Engineer: The target is a VapC family toxin from a type II toxin-antitoxin system of Corynebacterium, possibly just one domain of it: MNSSGAVYVDTSALIPLAVSEVHSAWAKQVLDDKDLVSSVIGKVELARVPKRTEEFGAQILGLAAKLSLVGLNSEVVEFAGAIPGFLKALDAIHLGTWLLLRSREFHCDFVTADRQLARAATTVGATVIHPFGSEL

The starting design is a 92-residue minibinder: MDLKEVVESRMDSSALFEEGVEFFEDEDGDYYIQIFKNESFFIDFLIDLFDLDDDFELDEEILEETGEALAIILGEDLKFTPEDGKLKVTEN

Where do they meet?

Analyst: On a mostly helical face of the target. Its nonpolar part includes I41, V44, L72, V77, A89, L90 and I93, with positively charged K43, R48 and K88 alongside. The binder presents its second and third helices and the end of its first. All structures here are computed, as is every verdict on whether binding rises, falls or holds; nothing is measured. Each candidate is compared with the reference, the best design so far.

Engineer: Binder D51 lies in a loop and has no steady target contact. Does D51->E confer improved recognition of the target?

Analyst: No, predicted recognition is unaffected, so the starting design remains the reference. Glutamate carries the same charge a little farther out but finds no lasting partner either.

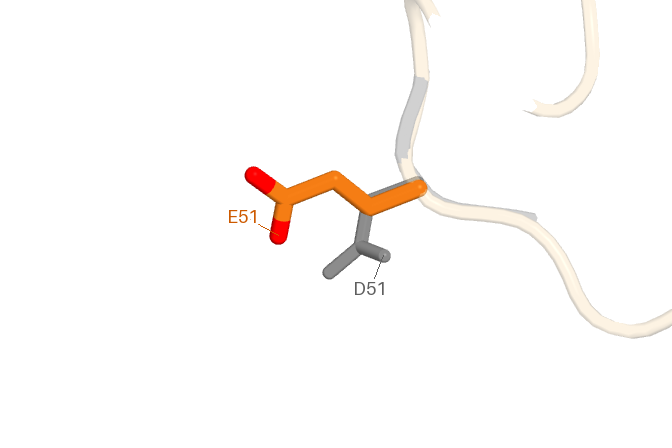
D51->E, with no target residue near enough to draw; close-ups show the old side chain in gray, the new one in orange and target residues in blue. Throughout, dashed lines are the polar contacts of just the one model drawn; the text goes by what most predictions agree on, which may be fewer bonds.

Engineer: E65, in the binder's third helix, forms a salt bridge with target R48. Does the E65->Q variant lose affinity?

Analyst: No, computed affinity is preserved, and the reference stands. Glutamine hydrogen-bonds to the same arginine, which suggests that a neutral polar partner can stand in for the charged one.

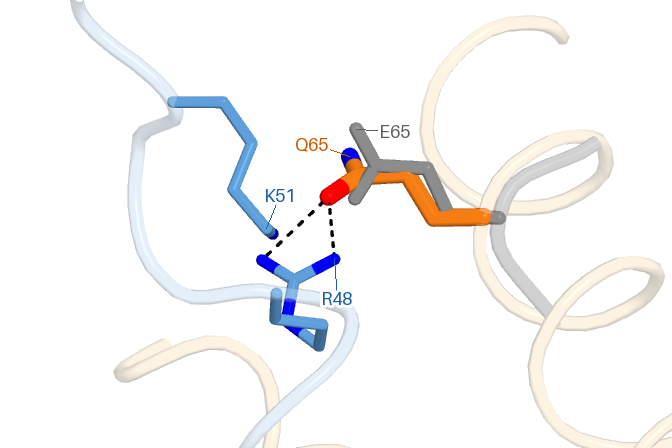
E65->Q beside target R48 and K51.

Engineer: Binder F45 rests on target I41 and L90. D48 lies against K88 and L90 and hydrogen-bonds to the backbone of A89 and L90, while I72 touches K43 and V44. Does F45->P + D48->M + I72->M reduce affinity?

Analyst: Yes, it reduces predicted affinity sharply, and the candidate is dropped. No reliable binding arrangement emerges, so its contacts are unknown. Proline may disrupt the second helix, and methionine cannot reproduce aspartate's hydrogen bonds, but the blame cannot be assigned to any one substitution.

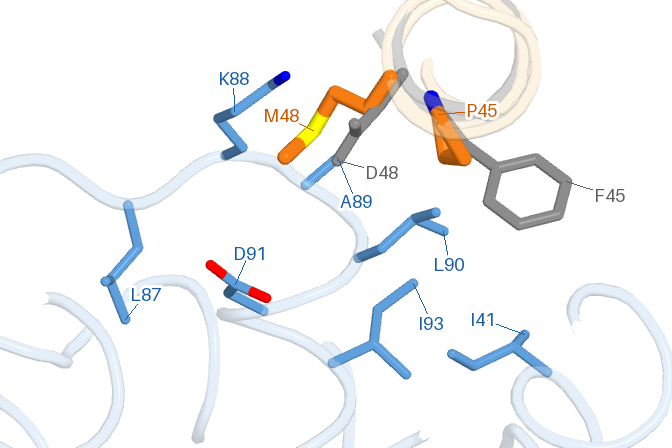
F45->P and D48->M, with the variant laid onto the earlier design's pose, near target I41, K88, A89, L90 and I93.

Engineer: Take binder I72 alone, in the third helix against target K43 and V44. Assess whether I72->V damages binding.

Analyst: It does; modelled binding suffers, so isoleucine stays. Valine still reaches both residues, but neighboring binder I73 loses its contact with V44. Being a carbon shorter, valine probably fills this patch less snugly.

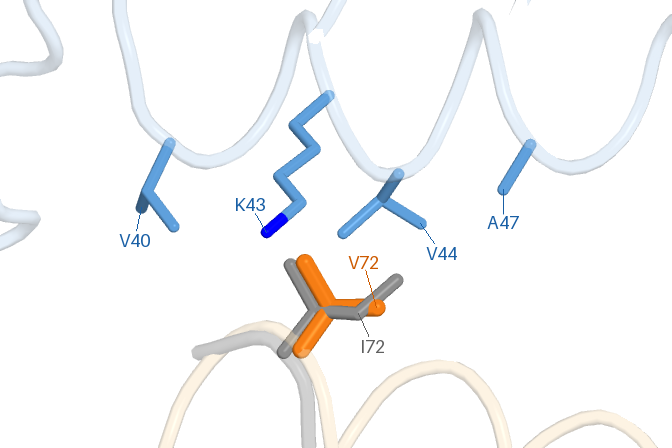
I72->V among target V40, K43, V44 and A47.

Engineer: S14, in the binder's first helix, hydrogen-bonds to the backbone of target L72. Does the S14->T variant still hold onto the target as well as before?

Analyst: Yes, and it is predicted to hold even better, so it becomes the reference. Threonine nestles against L72 in place of that hydrogen bond. Its extra methyl group plausibly suits the leucine, adding nonpolar contact with little bulk.

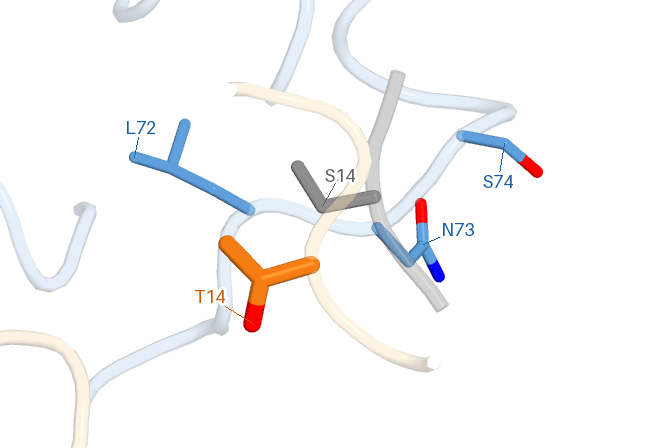
S14->T next to target L72, N73 and S74.

Engineer: Binder E68, in the third helix, pairs with target K51 in the starting design but has no steady contact in the current reference. Does E68->D improve recognition?

Analyst: No, computed recognition is about the same, and the substitution is not kept. The shorter aspartate also lacks a stable partner, so side-chain length seems to matter little here.

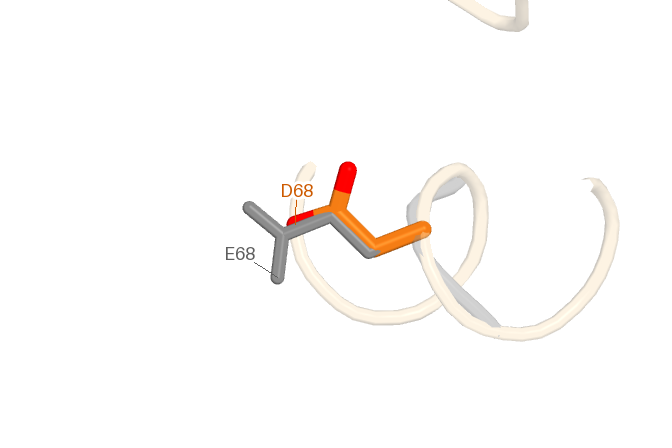
E68->D, with no target residue close enough to show.

Engineer: Binder D51 still has no steady contact now that T14 is in place. Does the D51->E variant lose affinity on this background?

Analyst: No, predicted affinity is preserved, and the reference is unchanged. Glutamate again forms no persistent interaction with the target.

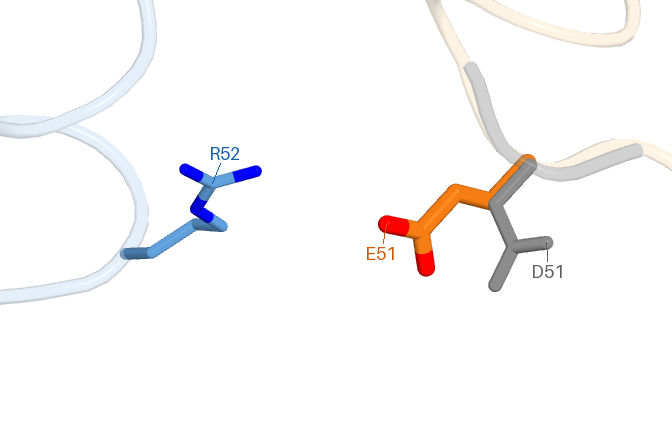
D51->E with target R52 nearby.

Engineer: Binder A15, in a loop, touches target S74 and V77. F50, in the second helix, leans on R48, and E68 has no steady partner. Does A15->G + F50->L + E68->D reduce affinity?

Analyst: No, it raises predicted affinity, and all three substitutions join T14 in the new reference. G15 only grazes target N73, S74 and V77, L50 keeps the contact with R48, and D68 stays unengaged.

Elsewhere, binder T14 gains a backbone-to-backbone hydrogen bond with target N73, the backbone of L49 bonds to R48, and I73 reaches L72. Smaller side chains may let the two proteins settle closer. E68->D alone makes no clear difference, which points toward the other two, but neither is isolated.

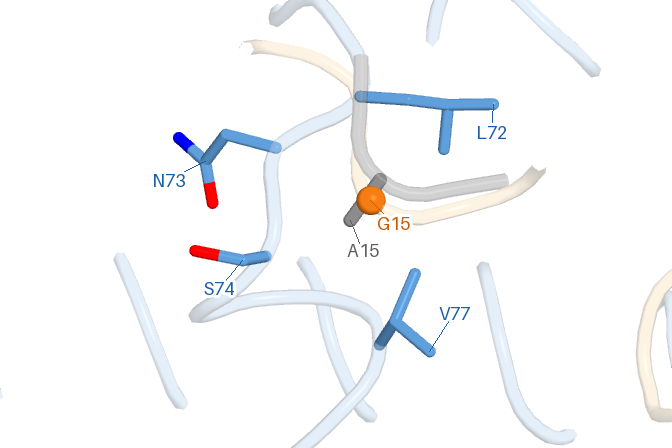
A15->G alongside target L72, N73, S74 and V77.

Engineer: Binder G15 now just brushes target N73, S74 and V77. Assess whether G15->D damages binding.

Analyst: It does; binding is predicted to suffer, and glycine stays. Aspartate contacts S74 and V77 but brings its negative charge close to target E78. Binder T14 loses its contact with L72 and its backbone bond to N73, and I73 also leaves L72.

There are gains: binder S13 makes a backbone bond with S74, T14 touches N73, and I73 touches I41. They apparently fail to offset the likely repulsion and the loosened grip on L72.

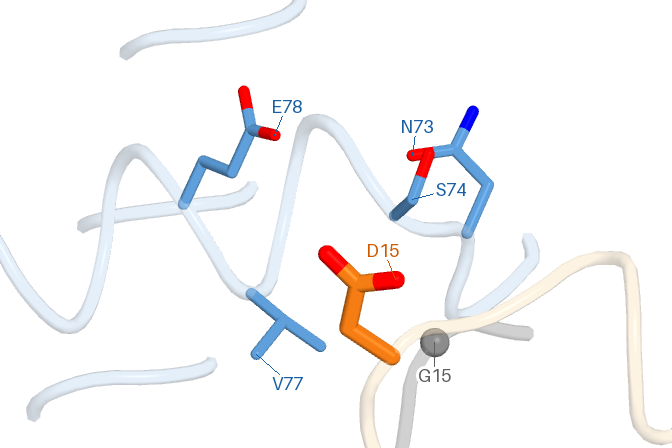
G15->D near target N73, S74, V77 and E78.

Engineer: S13, in the binder's first helix, only skims target L72, N73 and S74. Does the S13->A variant hold on as well as before?

Analyst: Yes, just as well in the prediction, so the reference keeps serine. Alanine skims the same residues, suggesting that the serine hydroxyl contributes little.

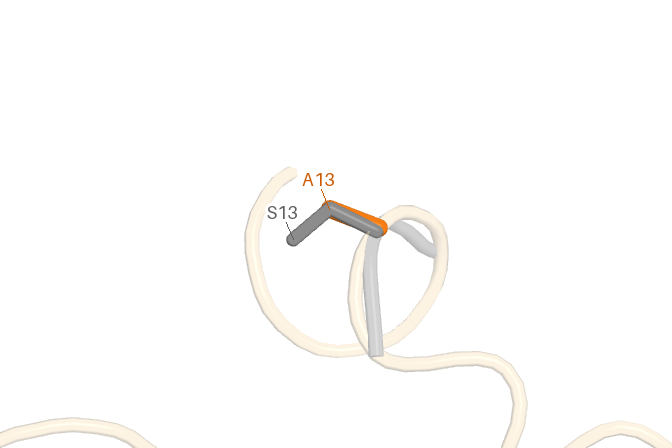
S13->A, with no target residue within drawing range.

Engineer: Binder T14 touches target L72 and shares a backbone bond with N73. G15 grazes N73, S74 and V77, and I73 sits against V44 and L72. Does T14->H + G15->Y + I73->F confer improved recognition?

Analyst: No, predicted recognition is far worse, and the candidate is set aside. The binder has no trustworthy placement from which to read contacts. Adding three rings around target L72 could overcrowd the area, though their separate effects are unknown.

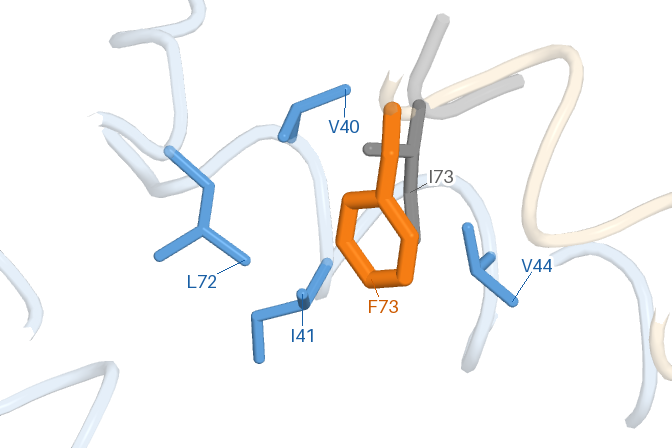
I73->F among target V40, I41, V44 and L72.

Engineer: In the reference, binder D48 lies against target K88 and L90, bonds to the backbone of A89 and L90, and forms a salt bridge with K88. Does the D48->N variant lose affinity?

Analyst: Yes, computed affinity falls, so aspartate is retained. Asparagine keeps the packing and the backbone hydrogen bonds, but the salt bridge disappears, and binder I73 loses touch with target L72. Since the two side chains are so alike in shape, the negative charge is probably what matters.

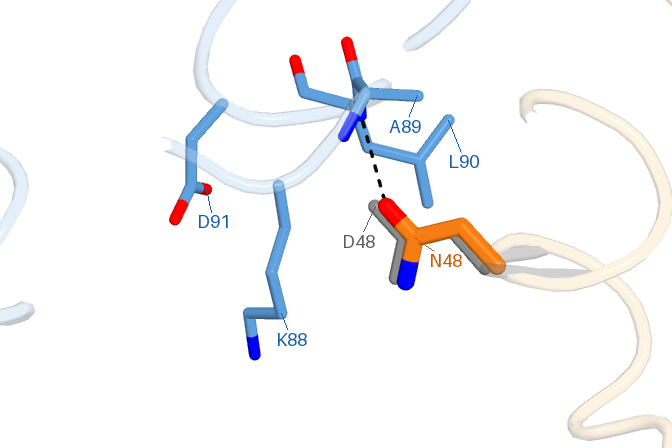
D48->N beside target K88, A89, L90 and D91.

Engineer: Binder T14 has its contact with target L72 and its backbone bond to N73. V21, in the first strand, has no steady contact, and E65 pairs with R48. Does T14->F + V21->L + E65->K reduce affinity?

Analyst: Yes, it reduces modelled affinity, and none of the three is kept. F14 still touches L72 but lacks the bond to N73, although binder S13 gains a backbone bond with S74. L21 remains unengaged, and K65 puts a positive charge near target R48. Both that repulsion and the lost bond are plausible costs, and this candidate cannot separate them.

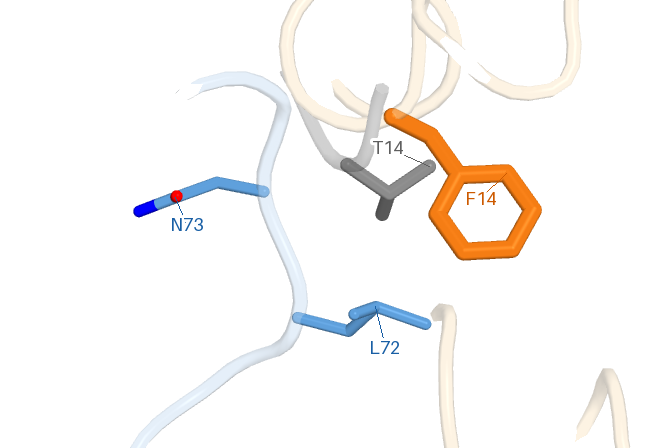
T14->F next to target L72 and N73.

Engineer: Y31, in the binder's second strand, makes no steady target contact. Assess whether Y31->L damages binding.

Analyst: It doesn't; predicted binding is stable, and the reference stands. Leucine makes no lasting contact either. Binder I73 trades target L72 for I41, a shift that the contacts at position 31 do not explain.

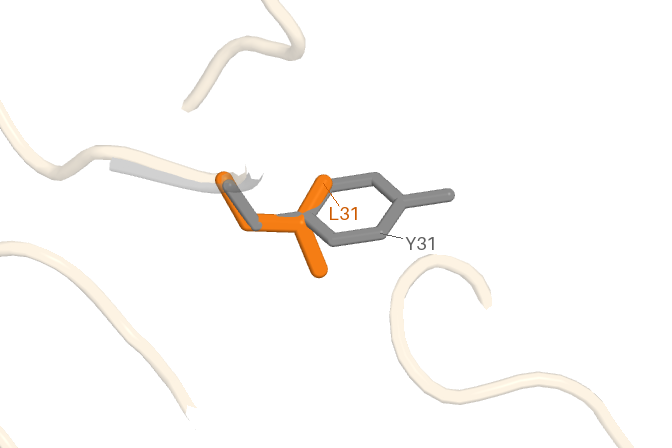
Y31->L, with no target residue near enough to appear.

Engineer: Back to binder S13 and its faint contact with target L72, N73 and S74. Does the S13->E variant hold on as well as the reference?

Analyst: Yes, it is expected to hold just as well, and serine stays. E13 forms a backbone-to-backbone hydrogen bond with S74, without clear benefit. With alanine also tolerated, this side chain appears to matter little.

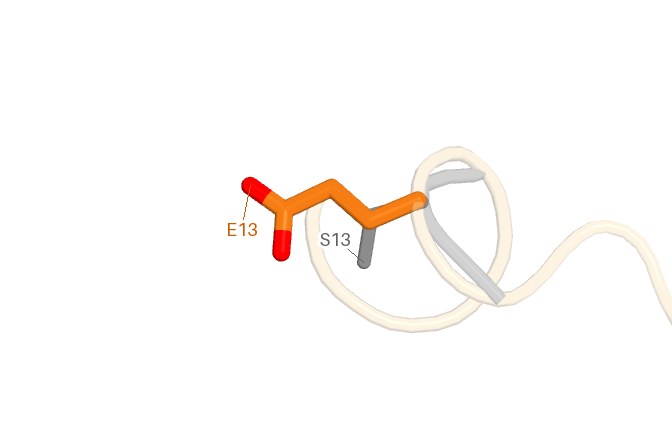
S13->E, with no target residue close enough to draw.

Engineer: Binder D51 remains without a steady partner in the reference that carries G15, L50 and D68. Does D51->E improve recognition here?

Analyst: No, computed recognition is once more unaffected, and aspartate stays. Glutamate still engages nothing steadily, so the two acids look interchangeable in this loop.

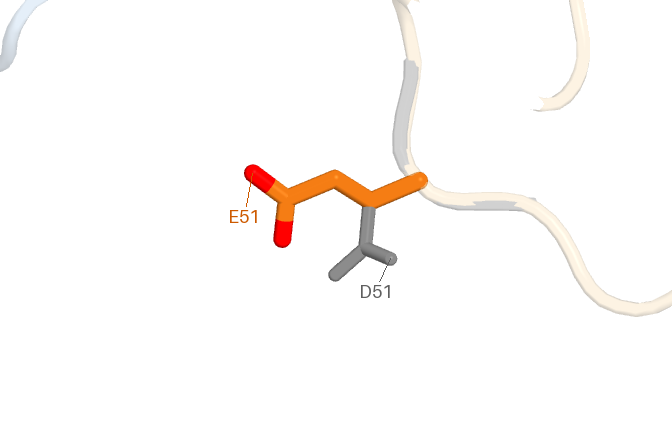
D51->E in the current reference, with no target residue in drawing range.

Engineer: In the binder's second helix, F41 sits against target V77, A89 and I93. F45 covers I41, L90 and I93, and L50 leans on R48. Does the F41->Y + F45->I + L50->Q variant lose affinity?

Analyst: Yes, it loses predicted affinity and is not carried forward. Y41 keeps the old contacts and adds target A80 and a hydrogen bond to the backbone of A89. Q50 still touches R48, but I45 retains only I93. Elsewhere, binder L16 reaches V77 and A69 reaches V44, while T14 loses its backbone bond to N73.

Uncovering target I41 and L90 at position 45 is a likely cost, since isoleucine lacks the ring's reach. With all three changed together, that remains an inference.

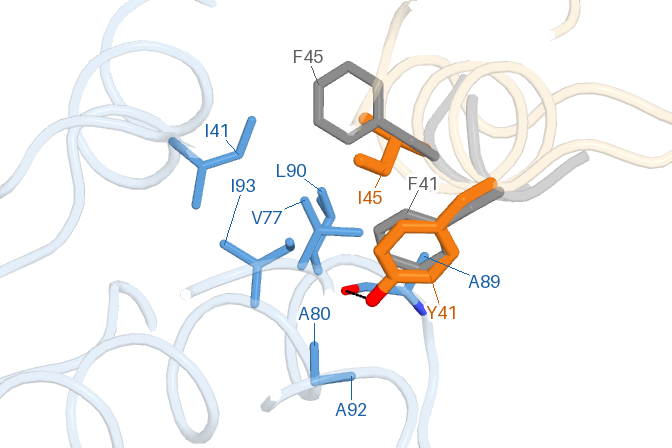
F41->Y and F45->I facing target I41, V77, A80, A89, L90 and I93.

Engineer: Y32, in the binder's second strand, has no steady target contact. Does Y32->V reduce affinity?

Analyst: No, it leaves predicted affinity about as it is, and the reference keeps tyrosine. Valine has no steady contact either, consistent with a position outside the interface.

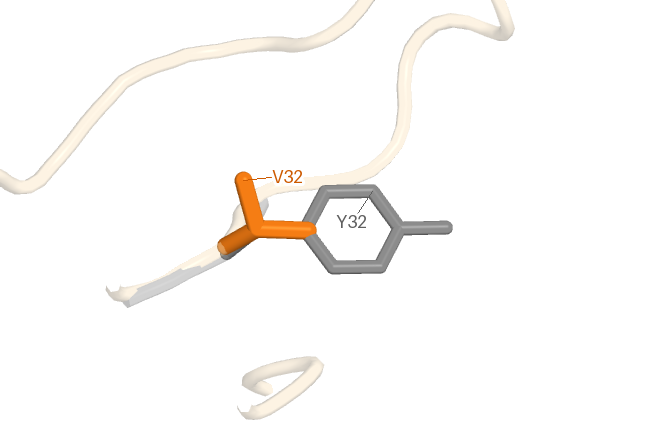
Y32->V, with no target residue near enough to show.

Engineer: Which design comes out best overall?

Analyst: The one carrying S14->T + A15->G + F50->L + E68->D. Its predicted binding is far better than the starting design's, and its interface is modelled with confidence. Its sequence is: MDLKEVVESRMDSTGLFEEGVEFFEDEDGDYYIQIFKNESFFIDFLIDLLDLDDDFELDEEILEETGDALAIILGEDLKFTPEDGKLKVTEN

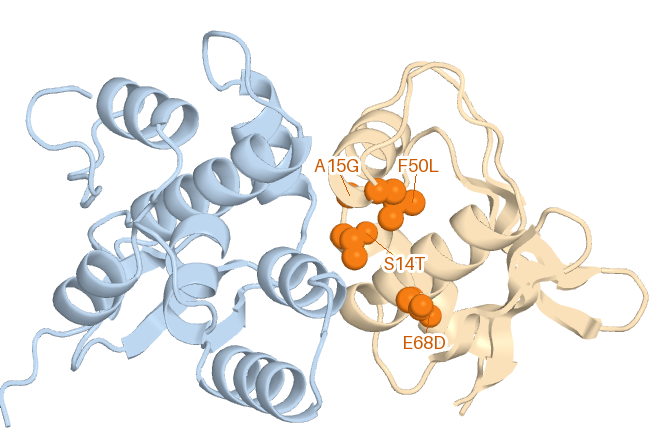
The whole final complex, with the target in pale blue, the binder in pale orange and side chains that differ from the start as orange spheres.

Engineer: So what does this target want from a binder?

Analyst: The predictions favor a nonpolar center. Binder F41 and F45 cover target I41, V77, A89, L90 and I93, while L49, I72 and I73 gather around V44. At position 72, isoleucine does better than the shorter valine. Near target L72 and N73, they favor small residues: threonine at binder position 14 and glycine at 15, although glycine's gain comes in combination with leucine at 50, against R48, and aspartate at 68.

Around that center, they favor aspartate at binder position 48, which meets both target K88 and the backbone of A89 and L90. Glutamate or glutamine at 65 suits R48, and binder E76 pairs with K43, though it is never varied. Positions 13, 31, 32, 51 and 68 tolerate the substitutions tried.

The predictions argue against removing the charge at binder position 48 or placing an acid at 15, near target E78. On the weaker evidence of combined substitutions, they also disfavor lysine at 65, proline or isoleucine at 45, and bulky rings crowded around target L72.